The target is a putative ribosomal-protein-alanine acetyltransferase from Rhodobacterales: MTTPAALAATHALAFTDQRPWSADEFADLMDQFGVAVIGDAHSFILTRTIAGEAEILTLATAPAHQRKGLARNHLKTLLEQRLDRVFLEVAVNNVPAIALYTAAGFQIIGRRRHYYHLTSGEMVDAQVMAWAPKP

The starting design is a 76-residue minibinder: MEIVRVNARDLSPEELKNYIIMRIEWATGLSPKPKPSKEPNGFYKVEVTEDGLVYIYFYRLEDPENPFSILIVDLR

Here is the predicted structure of the unmutated complex.
Amino acid sequence: MTTPAALAATHALAFTDQRPWSADEFADLMDQFGVAVIGDAHSFILTRTIAGEAEILTLATAPAHQRKGLARNHLKTLLEQRLDRVFLEVAVNNVPAIALYTAAGFQIIGRRRHYYHLTSGEMVDAQVMAWAPKP
Amino acid sequence: MEIVRVNARDLSPEELKNYIIMRIEWATGLSPKPKPSKEPNGFYKVEVTEDGLVYIYFYRLEDPENPFSILIVDLR
């Protein structure tokens, strides 16, 4: 069973420099049109998919389960869904995530200034990345 | 520049509404996920034609005279 509380626990463990999303925030997102979870509480992608276009709202793998290819496999599952486009925002300092998305065929298409406020007080930009199937 | 066309008849009214909202949120950086900033990173303009097409032009703040994407909603 994948519950908002379980997702929030994993998110908090995976994103130690940002405010973790609460269980209530996950519940609210999961109630929205087109929102789905790929994976489980140990490693998951939260997506919103509408009319063949998807947004990765967040991707998290608990530290104890990292470096086992789980996030890569979940991303593969998403991209096999015959989507027209997938897009996301990721902190510019999140090098492992950017590498994961780049390896899957995502490209950088933009940047949002001071998008993330770290718990340190520092503000960092988001990279905007997108994937589309080959013509 | 990306140009996307959707026929309203191919989507339920709920799908169409949510799709347009998602595109606007994406273009402006005001998506529903928890985030620290309420300031938009983009804006949009709408043109409704007499022949039943709706053009939604999406802009980045740093390039306000050139849209980076256009959504065409065909209501015919």

The site on the target mixes nonpolar side chains (F33, I50, A51, F87) with charged ones (R48, E53, E55, R85, E89), and is bordered by loops carrying W21 and R112 to Y115. The binder lays its first helix across this surface, while the following loop reaches target W21, R112 and Y115. All structures and binding changes here are computed, not measured.

Each trial mutates the parent, meaning the best binder so far. Mutations always refer to the binder.

Trial 1. In the binder's helix, E14 rests against target F33 and E25 forms a salt bridge with target R48. Is predicted binding preserved in the variant with E14R and E25P?

Prediction: No, it is greatly reduced. The variant cannot be placed reliably on the target. Proline removes the charge that pairs with target R48 and tends to disrupt helices, making it a plausible cause, although E14R may contribute.

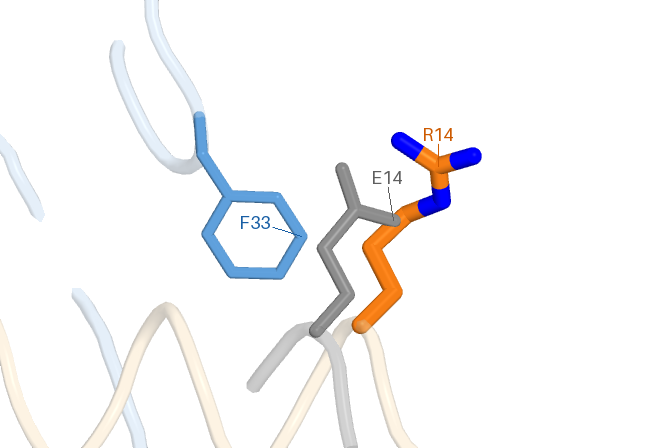
E14R near target F33, with the variant laid onto the parent's pose; the old side chain is gray, the new one orange and the target's residues blue. Dashes in these pictures mark polar contacts in a single prediction; the discussion ignores those that don't recur across predictions.

Trial 2. Binder E2 forms a salt bridge from the first strand to target R85, and N18 in the helix touches target F33. True or false: E2D with N18T strengthens predicted binding?

Prediction: False; binding gets weaker. D2 keeps the salt bridge, but T18 meets target I50 instead, and binder M22 loses its packing against target I50, E53 and F87. That disturbance along the helix may explain the decline.

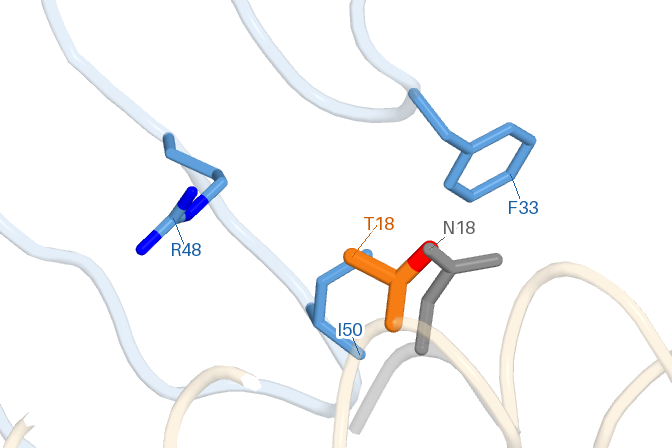
N18T with target F33, R48 and I50.

Trial 3. Helix residue W26 lies against target F87, L88, E89 and V128, with a backbone hydrogen bond to target R112. Weaker or stronger in the model: the binder with W26R?

Prediction: Stronger, and W26R is carried forward. R26 retains the contact with target F87 and the backbone bond, and adds a salt bridge to target E53. Binder G29 gains a backbone hydrogen bond to target Y115, and binder R23 no longer sits close to the like charge of target R85. Better charge pairing may outweigh the lost ring contacts.

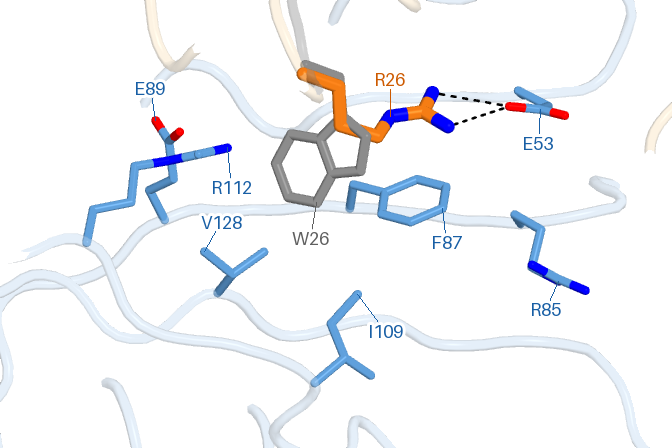
W26R among target E53, R85, F87, E89, I109, R112 and V128.

Trial 4. Helix residue I21 has no lasting contact with the target, while loop residue N41 touches target R112. Is predicted binding preserved in the variant with I21K and N41Y?

Prediction: Preserved and improved, so both mutations join the parent. Y41 lies against target R112 and Y115 and hydrogen-bonds to the backbone of target R113, though binder G29 loses its bond. K21 still has no steady partner. The tyrosine's longer reach is the likelier explanation, but neither mutation is tested alone.

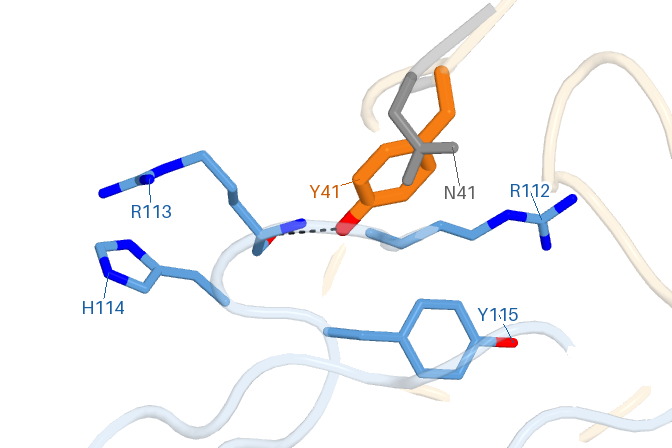
N41Y beside target R112, R113, H114 and Y115.

Trial 5. Binder M22 nestles among target R48, I50 and E53, and binder E25, a helical turn away, pairs with that same arginine. True or false: M22K with E25D strengthens predicted binding?

Prediction: False; binding gets much weaker. No dependable bound arrangement emerges. Lysine would bring positive charge near target R48 just as the shorter aspartate draws negative charge back, so either change could be responsible.

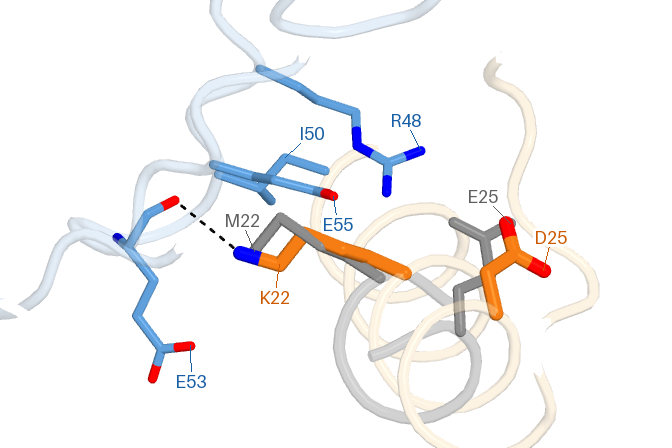
M22K and E25D with target R48, I50, E53 and E55.

Trial 6. Binder E25 and R26 form salt bridges with target R48 and E53, respectively. Weaker or stronger in the model: the binder with E25D and R26S?

Prediction: Much weaker. D25 only grazes target R48. S26 keeps the contact with target F87 and the backbone bond to target R112, but both original salt bridges are gone. The shorter side chains probably lack reach, and a new bridge from binder K33 to target E55 does not compensate.

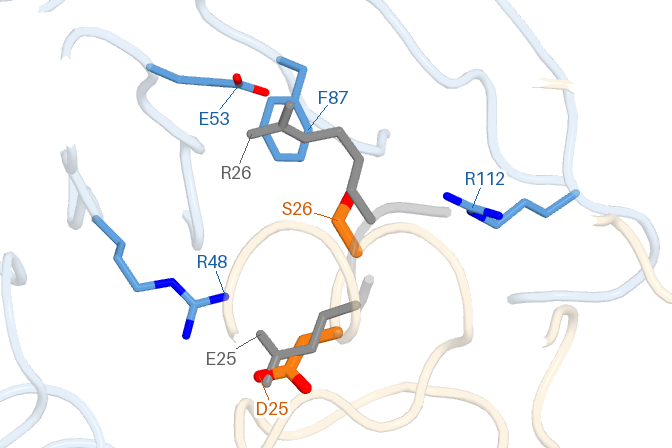
R26S and E25D with target R48, E53, F87 and R112.

Trial 7. R60, on the binder's third strand, just brushes target I109. Is predicted binding preserved in the R60Y variant?

Prediction: No, it is reduced. Y60 makes equally little contact, and binder Y41 loses its hydrogen bond to the backbone of target R113. The effect may be indirect, since the contacts at position 60 do not explain it.

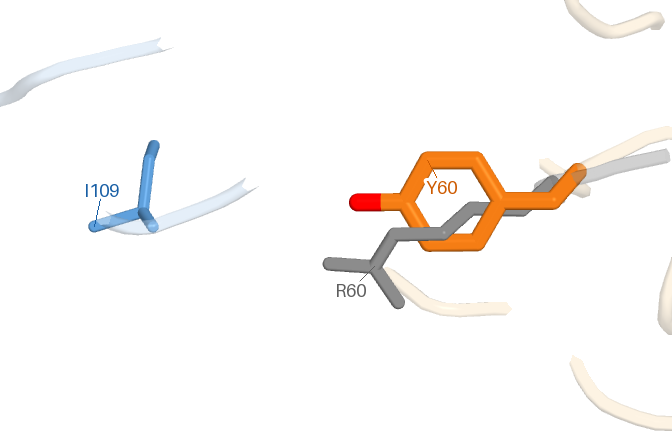
R60Y near target I109.

Trial 8. Binder R26 pairs with target E53 and touches target F87, while K35 in the binder's loop leans on target Y115. True or false: R26I with K35N strengthens predicted binding?

Prediction: True, binding improves, and both mutations are kept. I26 packs against target E55 and F87 and retains the backbone bond to target R112. Binder A27 adds another backbone bond to that arginine, binder Y41 gains packing against target R113, and N35 scarcely reaches target Y115. A salt bridge at position 26 thus appears dispensable. Isoleucine may seat the helix better, though its effect cannot be separated from that of K35N.

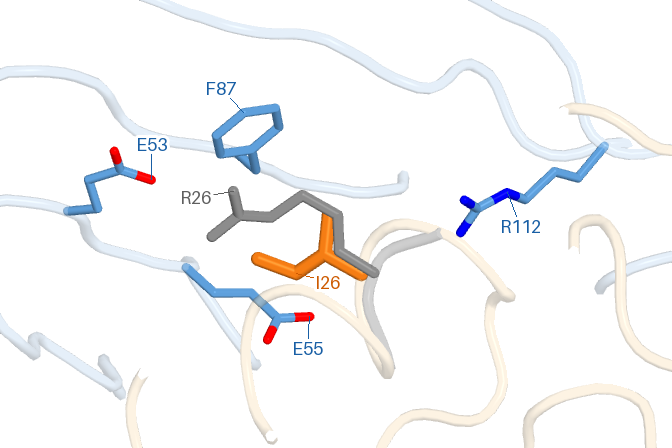
R26I with target E53, E55, F87 and R112.

Trial 9. Binder N18 touches target F33. Its neighbour Y19 covers target I50, A51 and E53, hydrogen-bonding to the glutamate. Weaker or stronger in the model: the binder with N18R and Y19M?

Prediction: Much weaker. R18 reaches target F33 and I50, but M19 keeps only target A51, and binder E14 and E15 come away from target F33. Losing the tyrosine's broad ring and hydroxyl is a likely cost, and the larger arginine may also displace the helix.

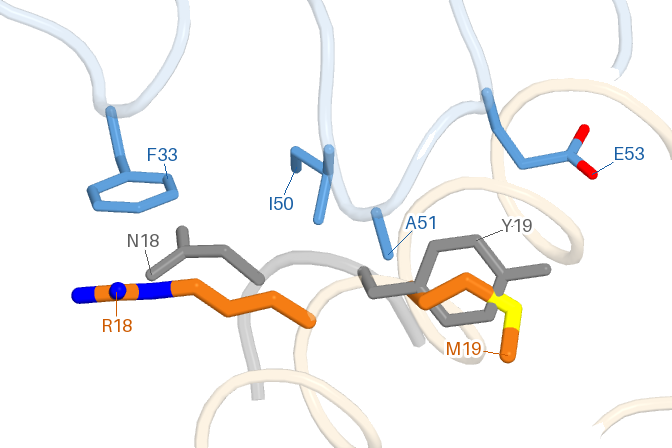
Y19M and N18R with target F33, I50, A51 and E53.

Trial 10. Binder E25 offers a negative charge to target R48. Is predicted binding preserved in the E25K variant?

Prediction: No, it falls sharply. K25 finds a salt bridge with target E55 but sits close to the positive target R48, and binder A27 loses its backbone bond. This single mutation suggests that pairing with the arginine matters in a way another salt bridge cannot replace, consistent with the variants containing P25 or D25.

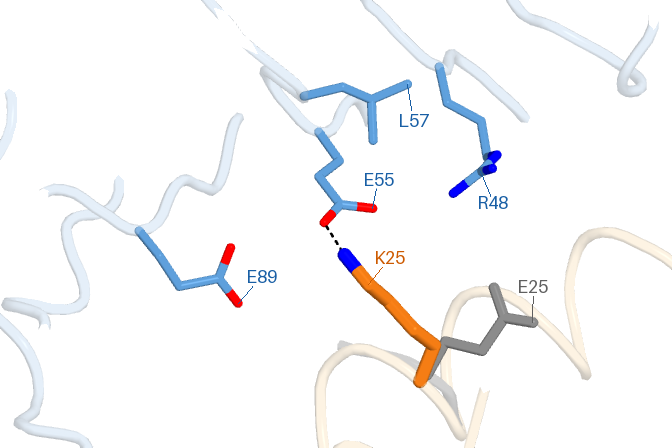
E25K among target R48, E55, L57 and E89.

Trial 11. Two helix residues engage target E53: Y19 through a hydrogen bond and R23 through a salt bridge. True or false: Y19F with R23Y strengthens predicted binding?

Prediction: False; binding gets weaker. F19 preserves the ring's packing but has no hydroxyl, and Y23 hydrogen-bonds to target R85 instead. Target E53 loses both polar partners, which suggests that packing alone serves this carboxylate less well.

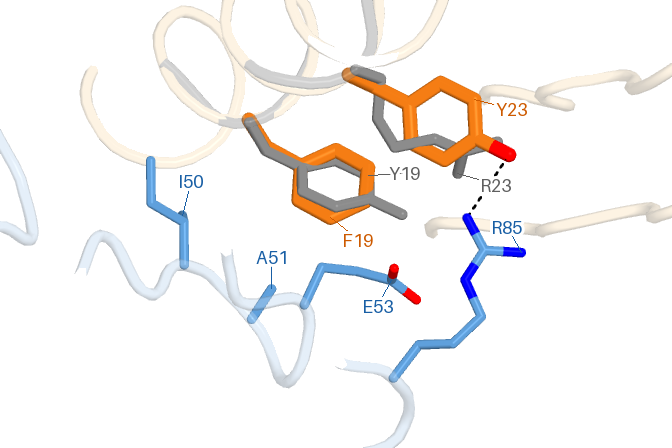
Y19F and R23Y with target I50, A51, E53 and R85.

Trial 12. In the binder's loop, G29 lightly contacts target E89, R112 and Y115, and S37 rests on target Y115. Weaker or stronger in the model: the binder with G29Y and S37I?

Prediction: Much weaker. I37 still meets target Y115 and Y29 only skims target R112, while binder Y19 and R23 lose their polar links to target E53. Glycine may permit a close fit or backbone shape that tyrosine cannot, although I37 could also alter the loop.

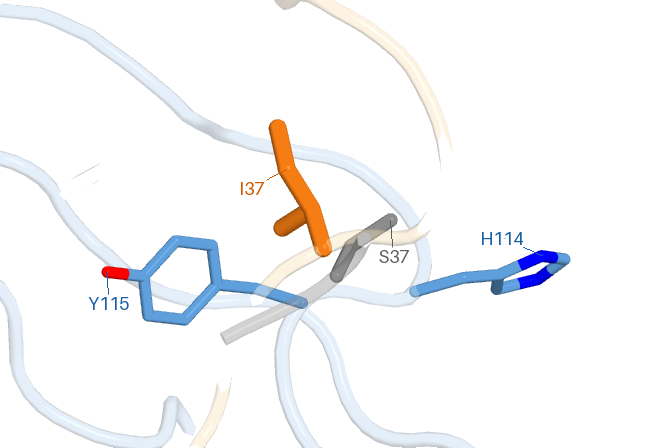
S37I beside target H114 and Y115.

Trial 13. E15, early in the binder's helix, lies against target F33. Is predicted binding preserved in the E15S variant?

Prediction: Yes, essentially preserved, and the parent stays as it is. S15 touches the same ring, so this contact seems to need neither glutamate's length nor its charge.

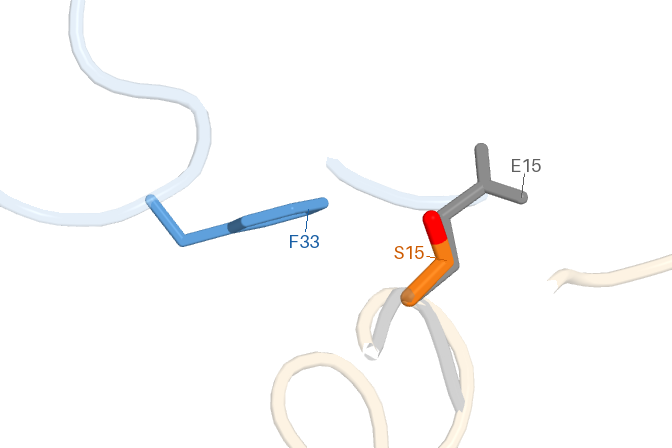
E15S beside target F33.

Trial 14. Binder N18 contacts target F33, and binder Y41 lies along target R112, R113 and Y115, bonding to that loop's backbone. True or false: N18I with Y41D strengthens predicted binding?

Prediction: False; binding is essentially unchanged, and neither mutation is kept. I18 touches target F33 and I50, while D41 trades the tyrosine's wider contacts for a salt bridge with target R112. Gains and losses may cancel, so neither mutation is necessarily neutral alone.

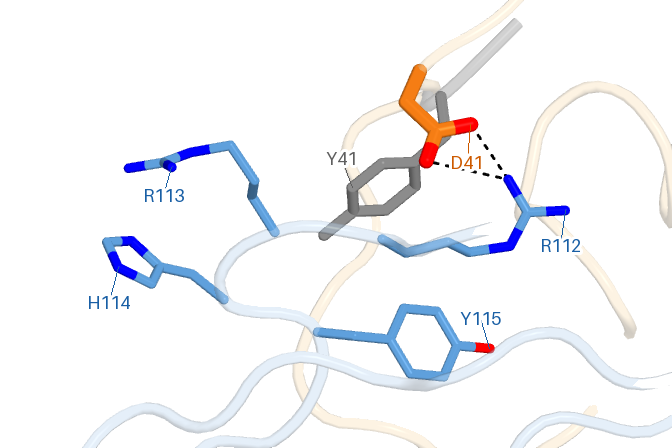
Y41D with target R112, R113, H114 and Y115.

Trial 15. Binder R23 forms a salt bridge with target E53, and binder R60 has only a glancing contact with target I109. Weaker or stronger in the model: the binder with R23Q and R60E?

Prediction: Weaker. Q23 hardly reaches target E53, binder Y19 loses its hydrogen bond there too, and E60 has no steady partner. Reduced engagement of that glutamate is a plausible cause, though trial 7 shows that position 60 can matter as well.

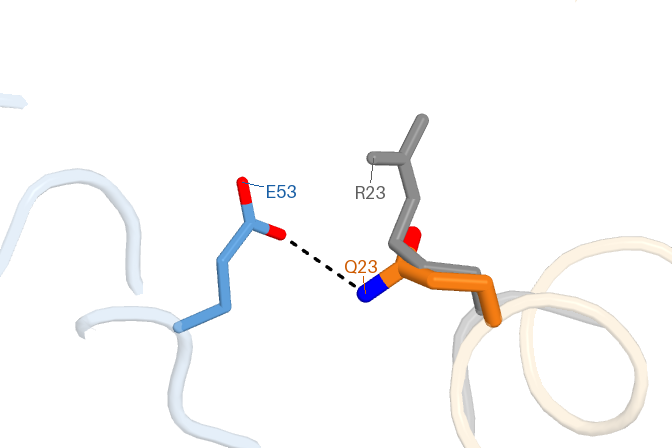
R23Q near target E53.

Trial 16. Binder E2 lies alongside target R85 and pairs with its charge. Is predicted binding preserved in the E2W variant?

Prediction: Yes, essentially preserved, and the parent is unchanged. W2 rests against target R85 and F87, so added aromatic packing may offset the missing salt bridge.

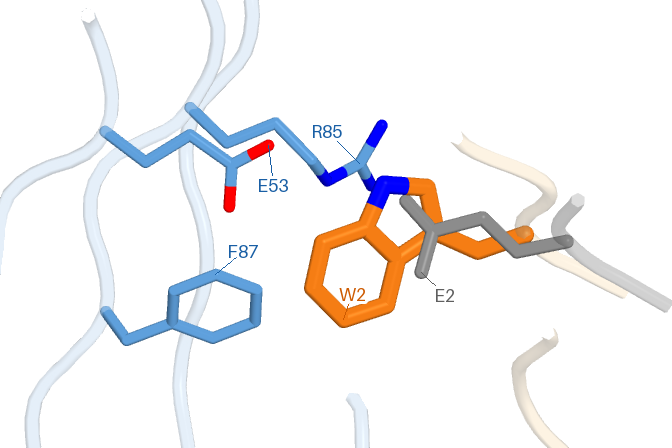
E2W with target E53, R85 and F87.

Trial 17. Binder E14 meets target F33 near the start of the helix. True or false: E14M strengthens predicted binding?

Prediction: False; binding gets weaker. M14 still touches the ring, so the local contact offers no explanation. Farther along, binder Y19 loses its hydrogen bond to target E53, and the backbone bonds from binder I26 and A27 to target R112 give way to one from G29, hinting at a shifted helix.

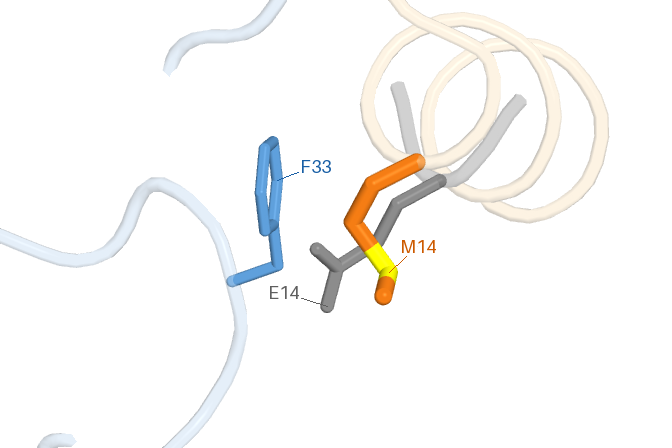
E14M beside target F33.

Trial 18. Binder E14 touches target F33, and binder M22 spans target R48, I50 and E53. Weaker or stronger in the model: the binder with E14L and M22I?

Prediction: Much weaker. L14 makes only faint contact with target F33, and I22 no longer reaches target E53. Binder Y19 and I26 also lose their hydrogen bonds to the target. Branched isoleucine may fit less well than flexible methionine, but replacing E14 may share the blame.

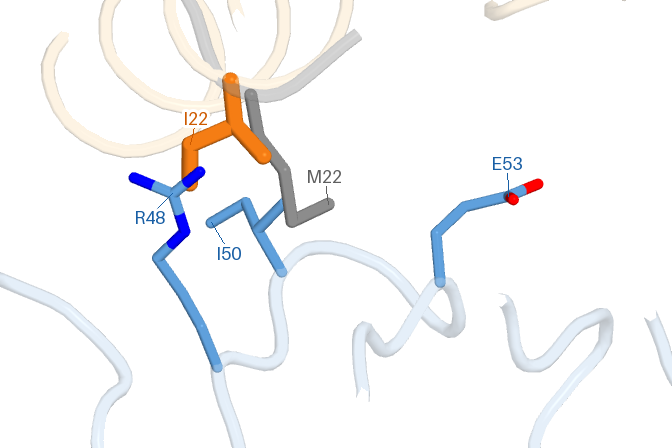
M22I with target R48, I50 and E53.

The best design overall carries I21K, R26I (W26I relative to the start), K35N and N41Y: MEIVRVNARDLSPEELKNYIKMRIEIATGLSPKPNPSKEPYGFYKVEVTEDGLVYIYFYRLEDPENPFSILIVDLR

It is predicted to bind far better than the starting design, and its interface is modelled with confidence.

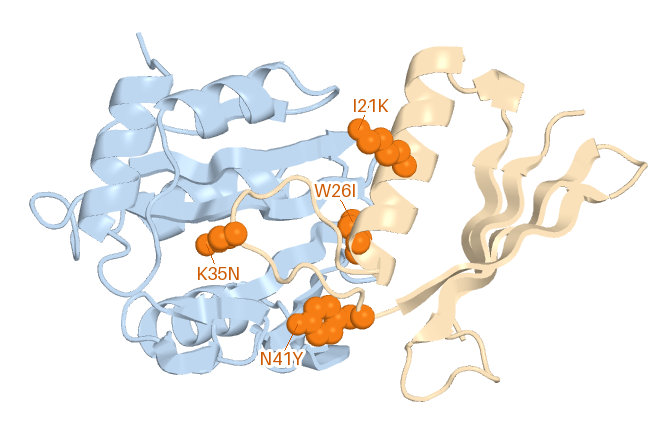
The final complex, with the target pale blue, the binder pale orange and the side chains that differ from the start as orange spheres.

The predictions favor a binder whose helix combines packing with well-placed polar groups. Binder position 25 has the clearest preference: a glutamate, long enough to pair with target R48. Binder Y19 and R23 supply a hydroxyl and a positive charge to target E53, while flexible M22 fits among target R48, I50 and E53, though the evidence for these three comes from paired mutations. At binder position 26, arginine is favored over tryptophan, and isoleucine together with N35 does better still, with backbone bonds from positions 26 and 27 to target R112.

Beyond the helix, the favored design sets Y41 against the target loop from R112 to Y115. Binder P32, K33 and P34 cover the region around target W21 and L29, with the lysine bridging to target E89, but their preferences are untested. Binder positions 2 and 15 tolerate tryptophan and serine, respectively.

The predictions argue against reversing the charge at binder position 25, and against E14M and R60Y, even though those two positions look peripheral. Paired mutations also suggest avoiding proline or aspartate at 25, lysine or isoleucine at 22, a bulky residue at 29, and changes that leave target E53 without its polar partners.